The target is a tail fiber assembly protein from Serratia.

Target sequence: MANEYDDVKQKYFSARFFVETDKNSYVVGMFVACTAIEIEQYESAKLTEVSAKVYESIGENSQYVNGEVVQGEPRIVPLTKESADAVRQSLIELAVQSISVINLKLQAGRNLTSPEKAKLNSVLDYIDELSAIDTSKAPDITLPKIPD

Starting nanobody, numbered sequentially along the chain: QVQLVESGGGSVQAGGSLRLSCAASGNISSLDFMGWFRQGPGKEREGVASISTGDGRTYYTDSVKGRFTISQDNAKNTIYLQMNSLKPEDTAMYFCAGVRFYSPGGRWSKPEFYWGRGTQVTVSS

A model of the two together, with the target as the first chain:
């Protein structure tokens, strides 16, 4: 039997709720203390205690500002070299997968059709373009969209 | 899944005592808190007492402090509410309740509440 007494139930169960926020007040962590040790841990980490109502209202891109949850703008996370390297690798893997049947035909010694040859060359050109990007210049780089 | 079954309700004269029990099917250590709520005639349901199953910490609403005691057994399969110095205003249907937070490692999850069917406590003056 689920019911709608959430704030009252949580008040009398003595659960305590904590959030972690970043420098722009976005919620980046959510914690429930059920024991005295957990309370000590979260207070020592200087997490912000919130009411059960506030805790339950937190969603994607929520900010905690002046005791209230507000819907923040979607977060824009600048590329780093490390994240640009990871995205580039993922794009290369997707590109290779997009021609996996063509690769099997080549391994079997079969001829490709003209559309298949065009697709293969487009994907190889894209991989070459990606590989040439200097990711150490992040965030001032552009990773091209995978070709159709 | 957890089922909660209350017992121990009944009628008593003011100043008397009753002991409520709530037996949980399954392992009650999967619940983070257990406790008692009550609903008197024409009143909203209110919390009475709770206990953390993990470390035994307790909470009481002000109107019952010093008169009611919540406890759990050593195996943590049953909680009790010892009600002393009962007053007519304690007359209510008493519900055992439990909650689990699906939040290992602190990630937010929605609370999952479990309720018993209730046991009537009537205190006559």
């Amino acid at each position: 039997m689920a019911n709608e007494y959430d704030d009252v139930k949580q008040k009398y169960f003595s659960a305590r709720f904590f959030v972690e926020t970043d420098k722009n007040s976005y919620v980046v962590g959510m914690f429930v203390a059920c024991t005295a040790i957990e309370i000590e841990q979260y207070e020592s980490a200087k997490l912000t205690e919130v009411s059960a109502k506030v805790y339950e209202s937190i969603g994607e891109n929520s900010q905690y500002v002046n005791g209230e949850v507000v819907q923040g703008e979607p977060r824009i996370v600048p590329l780093t070299k490390e994240s640009a390297d990871a995205v580039r690798q993922s794009l290369i893997e997707l590109a290779v997968q997009s021609i996996s049947v063509i690769n099997l035909k080549l391994q079997a010694g079969r001829n490709l059709t003209s559309p298949e040859k065009a697709k293969l060359n487009s994907v190889l050109d894209y991989i070459d373009e990606l590989s040439a990007i200097d990711t150490s210049k992040a965030p001032d780089i552009t990773l091209p969209k995978i070709p159709d | 899944q957890v089922q909660l079954v209350e017992s121990g309700g009944g009628s008593v004269q003011a100043g008397g005592s009753l002991r409520l029990s709530c037996a949980a099917s399954g392992n009650i250590s999967s619940l983070d808190f257990m406790g008692w709520f009550r609903q008197g005639p024409g009143k909203e349901r209110e919390g009475v007492a709770s206990i953390s199953t993990g470390d035994g910490r307790t909470y009481y609403t002000d109107s019952v402090k010093g008169r009611f005691t919540i406890s759990q057994d050593n195996a943590k399969n049953t909680i009790y509410l010892q009600m002393n110095s009962l007053k007519p205003e304690d007359t209510a249907m008493y519900f055992c309740a439990g909650v689990r937070f699906y939040s290992p490692g602190g990630r937010w999850s929605k609370p999952e509440f479990y309720w018993g069917r209730g046991t009537q406590v009537t205190v006559s003056s």

All structures and binding changes described here come from computational prediction, and none has been measured in the laboratory.

Once Arg57Ser/Gly105Thr/Trp108Phe/Ser109Arg is introduced, the nanobody is predicted to become a much tighter binder. The pose shifts, and in CDR3, Arg109 forms a salt bridge with target Glu38 and hydrogen bonds involving target Met30, Val32 and Tyr55, where serine only grazed Tyr55. Phe108 covers target Val28, Gly29 and Met30, whereas tryptophan reached only Met30. Ser57 gives up the contact with target Ala36, and Thr105 has no steady partner. No single change can be credited, and all four enter the reference, the best design so far.

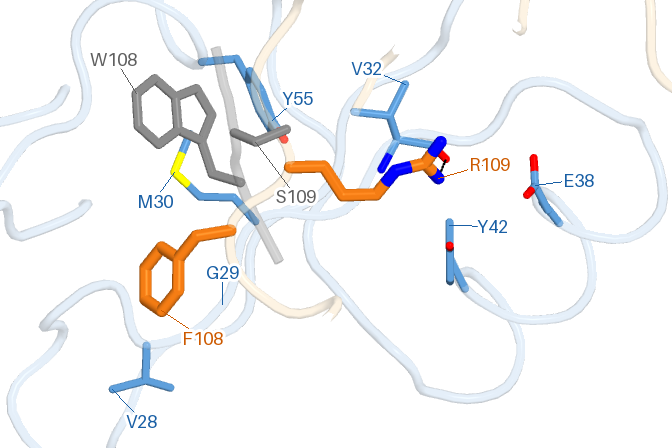
Ser109Arg and Trp108Phe near target Val28, Met30, Val32 and Glu38, with the old binder overlaid on the new pose (old side chains gray, new ones orange, target residues blue). Dashes in these pictures mark polar contacts in a single prediction; the description keeps to bonds found in a majority of the models.

Phe33Val seems to diminish predicted affinity sharply. In CDR1, phenylalanine spans target Phe13, Ser14, Ala15 and Cys34, while valine keeps only Phe13 and Cys34, probably because it is too short to fill the site. The binder's Arg109 salt bridge also disappears.

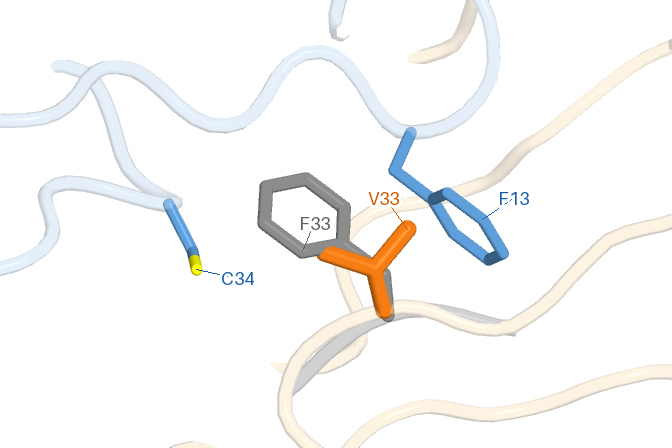
Phe33Val beside target Phe13 and Cys34, with the old binder overlaid on the new pose.

The binder is altered by Ser52Thr/Ala97Lys/Phe101Gly/Arg109Glu, and its modelled grip is greatly loosened. No reliable complex emerges, so the explanation rests on the reference contacts. Gly101 removes a ring that lay against target Ala15, Phe17, Val32 and Cys34, and Glu109 would bring a like charge toward target Glu38. Either could be costly, as could the other two changes.

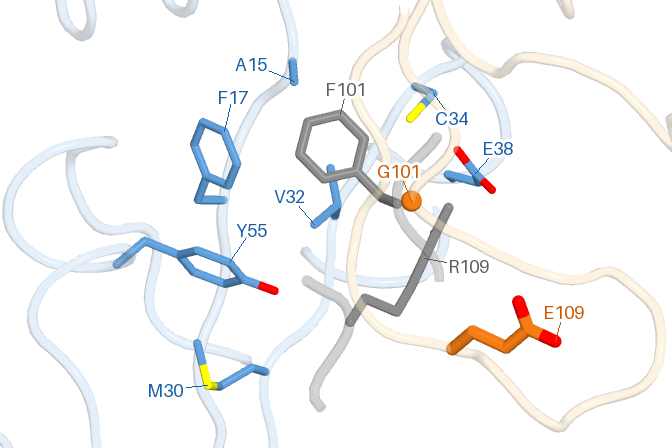
Phe101Gly and Arg109Glu overlaid on the reference pose near target Phe17, Val32, Cys34 and Glu38.

Compared with the reference, the binder carrying Asp32Met/Phe101Met/Arg107Tyr/Lys110Ile shows a large predicted loss of affinity. Its position on the target is uncertain. Tyr107 cannot keep arginine's salt bridge with target Glu20, Met101 lacks the aromatic ring, and Ile110 cannot donate a side-chain hydrogen bond to the backbone of target Ile58. Their separate effects are unresolved.

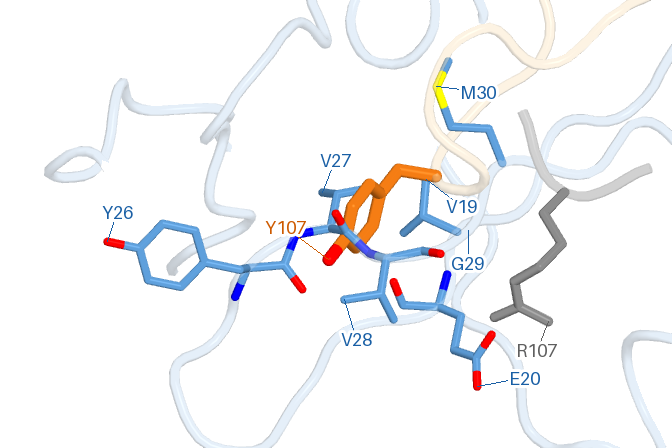
Arg107Tyr overlaid on the reference pose near target Glu20, Val28 and Met30.

Assuming the binder acquires Ser50Asn/Ser52Arg/Tyr59Phe/Phe108Ser, the complex is expected to be far less stable. No dependable binding mode is found. In the reference, CDR2 residues Ser50 and Ser52 hydrogen-bond to the target backbone at Tyr12 and Cys34, respectively, where larger side chains may not fit. Ser108 would also remove the nonpolar cover over target Val28 to Met30.

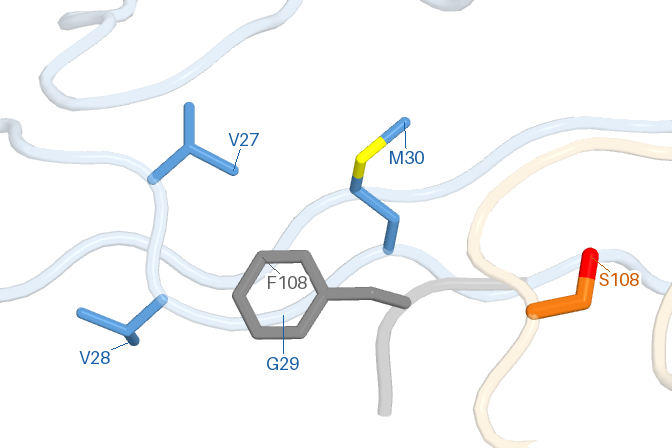
Phe108Ser overlaid on the reference pose near target Val28, Gly29 and Met30.

Once Gly98Arg is introduced, the nanobody is predicted to bind much more weakly, and it cannot be placed with confidence. Gly98, at the base of CDR3, only brushes target Phe13. A long, charged side chain probably crowds this nonpolar site or disturbs the loop.

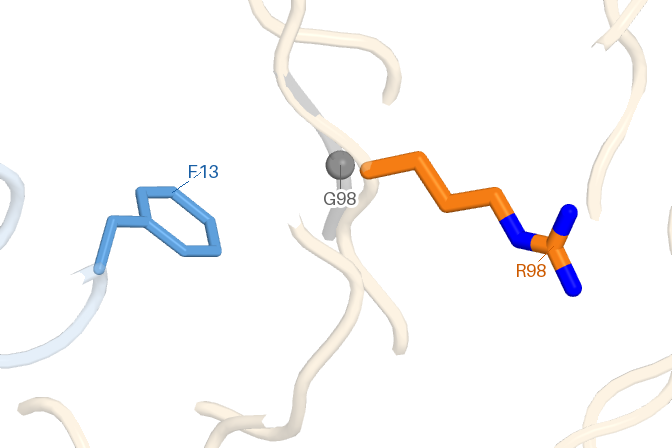
Gly98Arg overlaid on the reference pose beside target Phe13.

Gly54Ser seems to lower predicted affinity. This CDR2 glycine lies at the edge of target Thr35, and serine adds only a glancing contact with Cys34. Binder Phe108 even gains a backbone hydrogen bond with target Met30, so the contacts do not explain the loss.

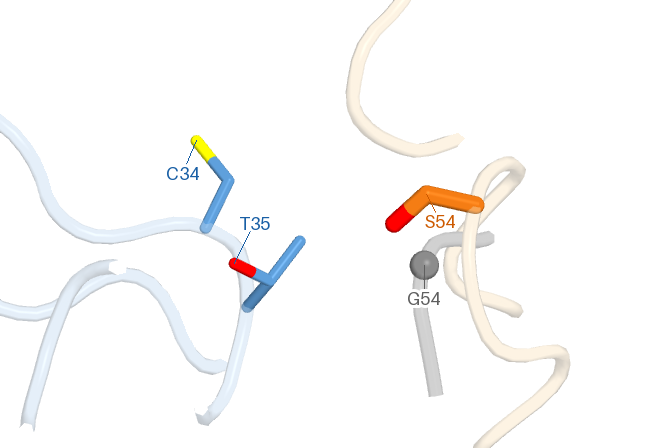
Gly54Ser beside target Cys34 and Thr35.

The binder is altered by Phe33Ile, which loosens its modelled grip. Isoleucine retains target Phe13, Ala15 and Cys34 but misses Ser14, and binder Thr61 loses its hydrogen bond to target Tyr12. The penalty is smaller than with valine, consistent with a site that rewards fuller coverage.

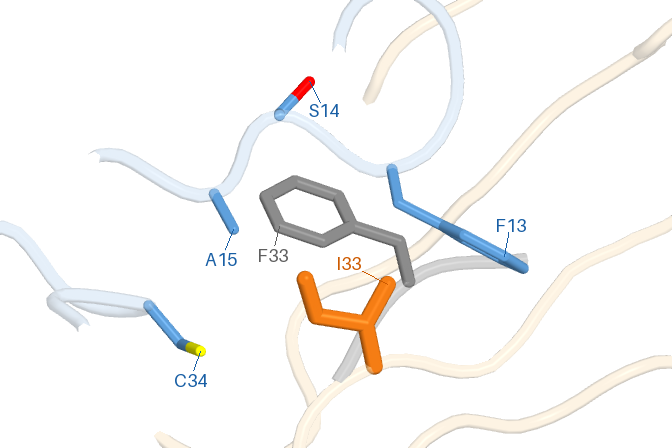
Phe33Ile among target Phe13, Ser14, Ala15 and Cys34.

Relative to the reference, the binder carrying Gly54Leu shows a predicted loss of affinity. Leucine rests against target Thr35, but binder Phe37 and Thr61 lose packing with target Val8 and Tyr12, respectively. Since both a small polar and a larger nonpolar residue fare worse, the loop may depend on glycine's backbone freedom.

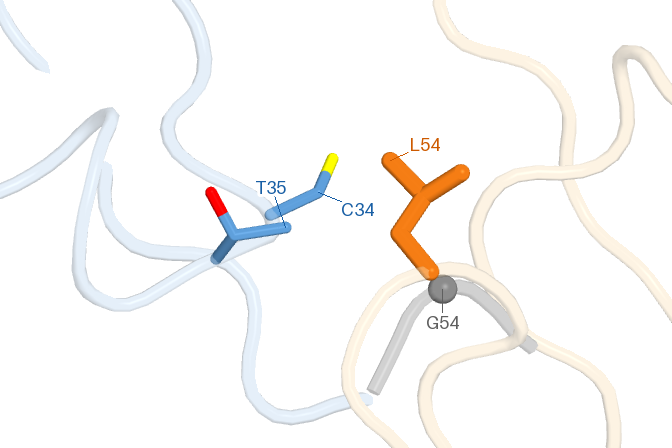
Gly54Leu beside target Cys34 and Thr35.

If the binder acquires Asp32Phe, the complex is expected to be less stable. Both CDR1 side chains contact target Cys34, but with phenylalanine, binder Ser52 and Asp55 lose their hydrogen bonds to the target backbone at Cys34 and Ala36. The ring may push CDR2 away, and new contacts at the target's N-terminus apparently do not compensate.

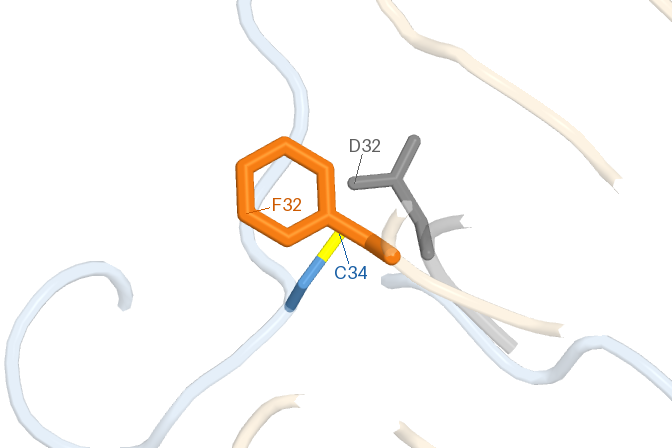
Asp32Phe beside target Cys34.

With Gly35Pro introduced, the nanobody becomes a much weaker binder in the prediction, with no trustworthy pose. Gly35 sits at the end of CDR1, in faint contact with target Phe13. Proline adds bulk and removes a backbone hydrogen-bond donor, so it may distort the strand supporting this site.

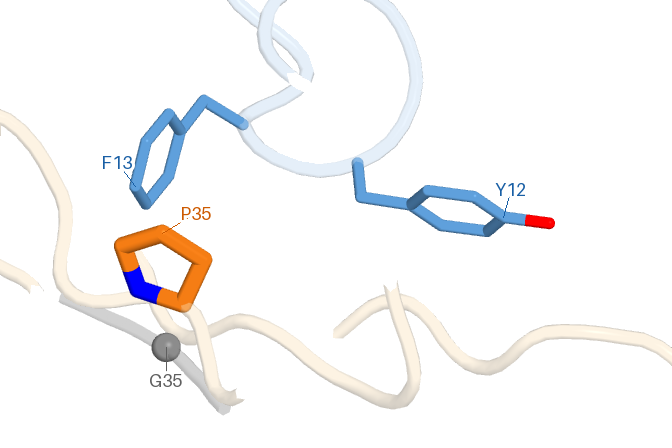
Gly35Pro overlaid on the reference pose near target Tyr12 and Phe13.

Phe108Tyr seems to enhance predicted affinity. The pose shifts, and tyrosine keeps target Met30 while leaving Val28 and Gly29. Binder Phe37, Ala97 and Phe113 gain contacts with target Tyr12, Phe13 and Asn3, respectively, although binder Arg107 loses its salt bridge and both Arg107 and Arg109 lose backbone bonds to target Met30. The hydroxyl has no evident partner, so the benefit may come from the overall reseating. This variant becomes the reference.

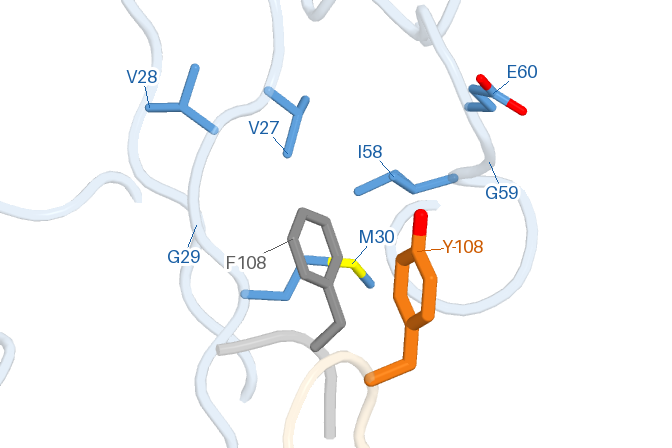
Phe108Tyr near target Val28, Met30, Ile58 and Glu60.

The binder is altered by Ser29Tyr/Phe33Gln/Gly54Ser/Pro104Gly, and its modelled grip is loosened. In a shifted pose, Gln33 retains only target Cys34, while Gly104 gains a backbone hydrogen bond with target Met30. Tyr29 stays clear of the target, and Ser54 just skims target Thr35. Earlier variants make positions 33 and 54 plausible sources of the loss, but this one cannot separate them.

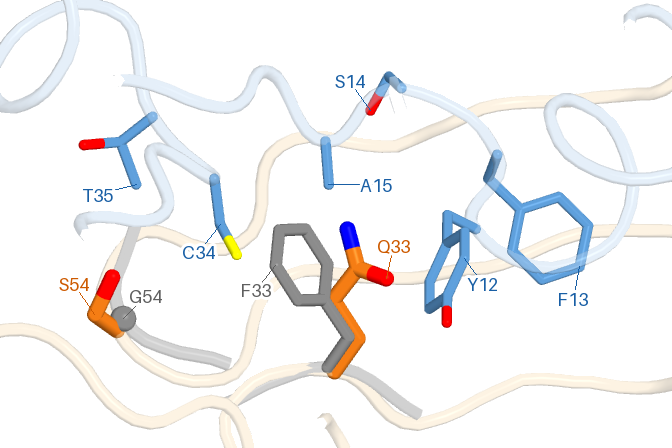
Phe33Gln and Gly54Ser near target Phe13, Cys34 and Thr35, with the old binder overlaid on the new pose.

In comparison to the reference, the binder carrying Pro104Gly alone shows a predicted gain in affinity. Proline made no steady contact, whereas glycine pairs with the backbone of target Met30, and neighboring binder Ser103 hydrogen-bonds to the backbone of target Val32. Glycine's flexibility and free amide probably let CDR3 align with this target strand, a benefit apparently masked in the preceding variant. The change joins the reference.

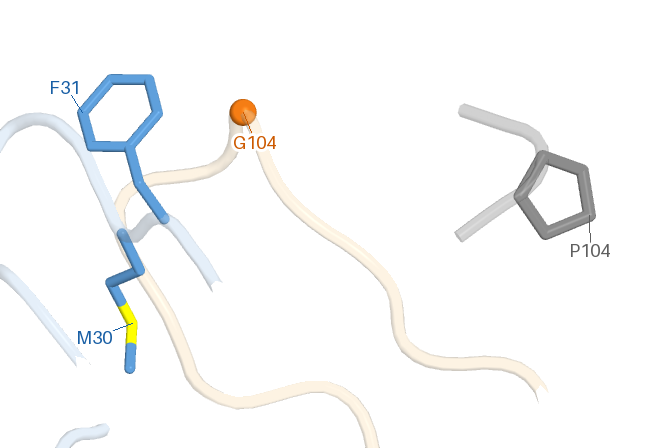
Pro104Gly beside target Met30 and Phe31, with the old binder overlaid on the new pose.

Assuming the binder acquires Phe101Tyr, the complex is predicted to be less stable. Tyrosine keeps target Ala15, Phe17, Val32 and Cys34 and adds a hydrogen bond to the backbone of target Phe13, but loses target Tyr5. Binder Phe113 also leaves target Asn3 and Lys9. Accommodating a hydroxyl in this largely nonpolar site may cost more than the bond returns.

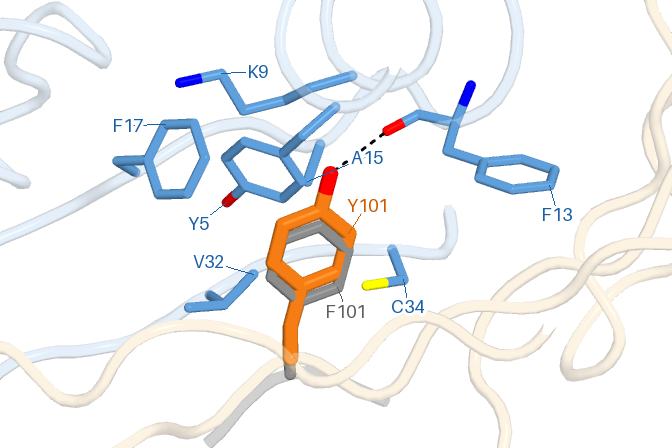
Phe101Tyr among target Tyr5, Phe13, Ala15, Phe17, Val32 and Cys34.

Once Phe33Gln is introduced by itself, the nanobody is predicted to become a weaker binder. Glutamine touches target Phe13 and hydrogen-bonds to the backbone of target Ser14, but gives up Ala15 and Cys34. As with valine and isoleucine, the replacement seems unable to match the ring's broad coverage.

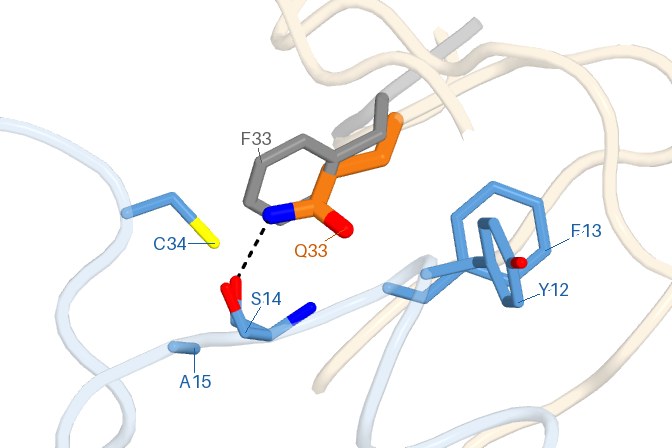
Phe33Gln near target Phe13, Ser14, Ala15 and Cys34.

Phe113Gly seems to diminish predicted affinity severely. This CDR3 ring lies against target Asn3, Tyr5, Lys9 and Phe13, whereas glycine only grazes Tyr5 and Lys9. Binder Gly47, Ser50 and Tyr59 also lose interactions around target Lys11 and Tyr12, suggesting that the ring helps seat the adjoining interface.

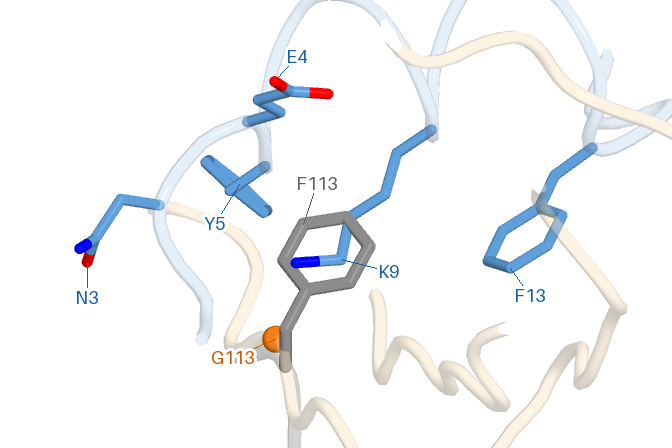
Phe113Gly near target Asn3, Tyr5, Lys9 and Phe13.

The binder is altered by Phe101Met, and its modelled grip is greatly loosened. Methionine keeps target Val32 and Cys34 but loses Tyr5, Ala15 and Phe17, while binder Gly47 and Ser50 lose interactions with target Tyr12. The milder penalty for tyrosine suggests that ring shape matters here, beyond hydrophobicity alone.

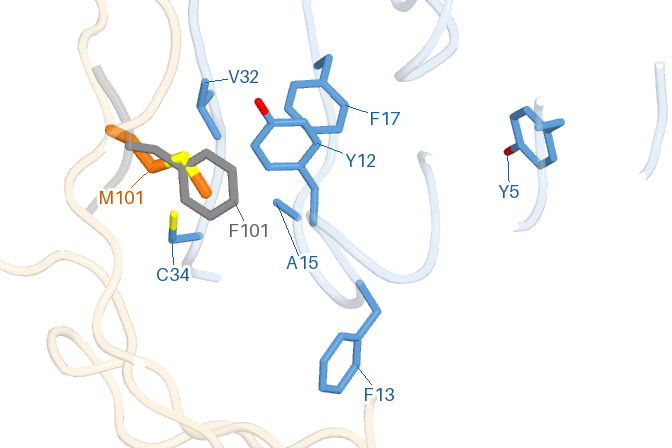
Phe101Met among target Tyr5, Ala15, Phe17, Val32 and Cys34.

The best design overall carries Arg57Ser/Pro104Gly/Gly105Thr/Trp108Tyr/Ser109Arg. It is predicted to bind far more tightly than the starting nanobody, through a confidently modelled interface.

Final sequence: QVQLVESGGGSVQAGGSLRLSCAASGNISSLDFMGWFRQGPGKEREGVASISTGDGSTYYTDSVKGRFTISQDNAKNTIYLQMNSLKPEDTAMYFCAGVRFYSGTGRYRKPEFYWGRGTQVTVSS

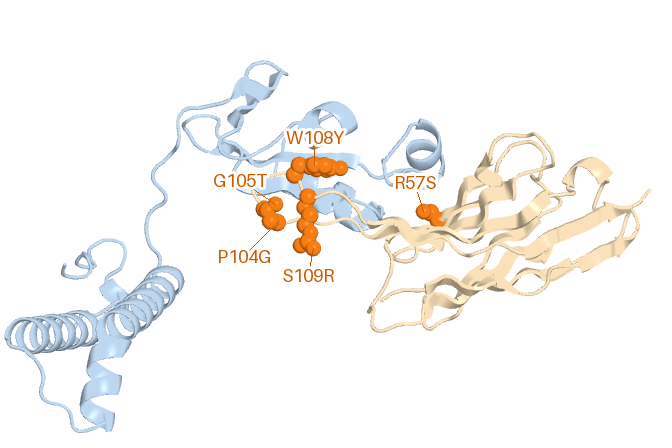
The final complex, with the target in pale blue, the binder in pale orange and side chains that differ from the start as orange spheres.

For this target, the predictions favor phenylalanines at binder positions 33, 101 and 113. Phe33 covers target Phe13 to Ala15 and Cys34, Phe101 fills the site lined by target Tyr5, Ala15, Phe17, Val32 and Cys34, and Phe113 meets the target's N-terminal region and Phe13. Binder Phe37, Ala97 and Val99 complete the nonpolar surround of target Phe13.

The predictions also favor bonding to the target backbone. A flexible Gly104 lets binder residues 103 to 105 follow the target strand from Met30 to Val32, while the small polar Ser50, Ser52 and Asp55 engage target Tyr12, Cys34 and Ala36. Tyrosine is preferred to phenylalanine at binder position 108, where it finally lies against target Met30, Tyr55 and Glu56. Binder Arg107 pairs with target Glu60, but the salt bridges vary between poses, and that of Arg109 is absent from the final interface.

The predictions disfavor smaller or more polar replacements for the three key phenylalanines, even ones that add a hydrogen bond. They also argue against a bulky ring at binder position 32 and against replacing the binder's Gly35, Gly54 or Gly98, where every substitution tried lowers the computed affinity.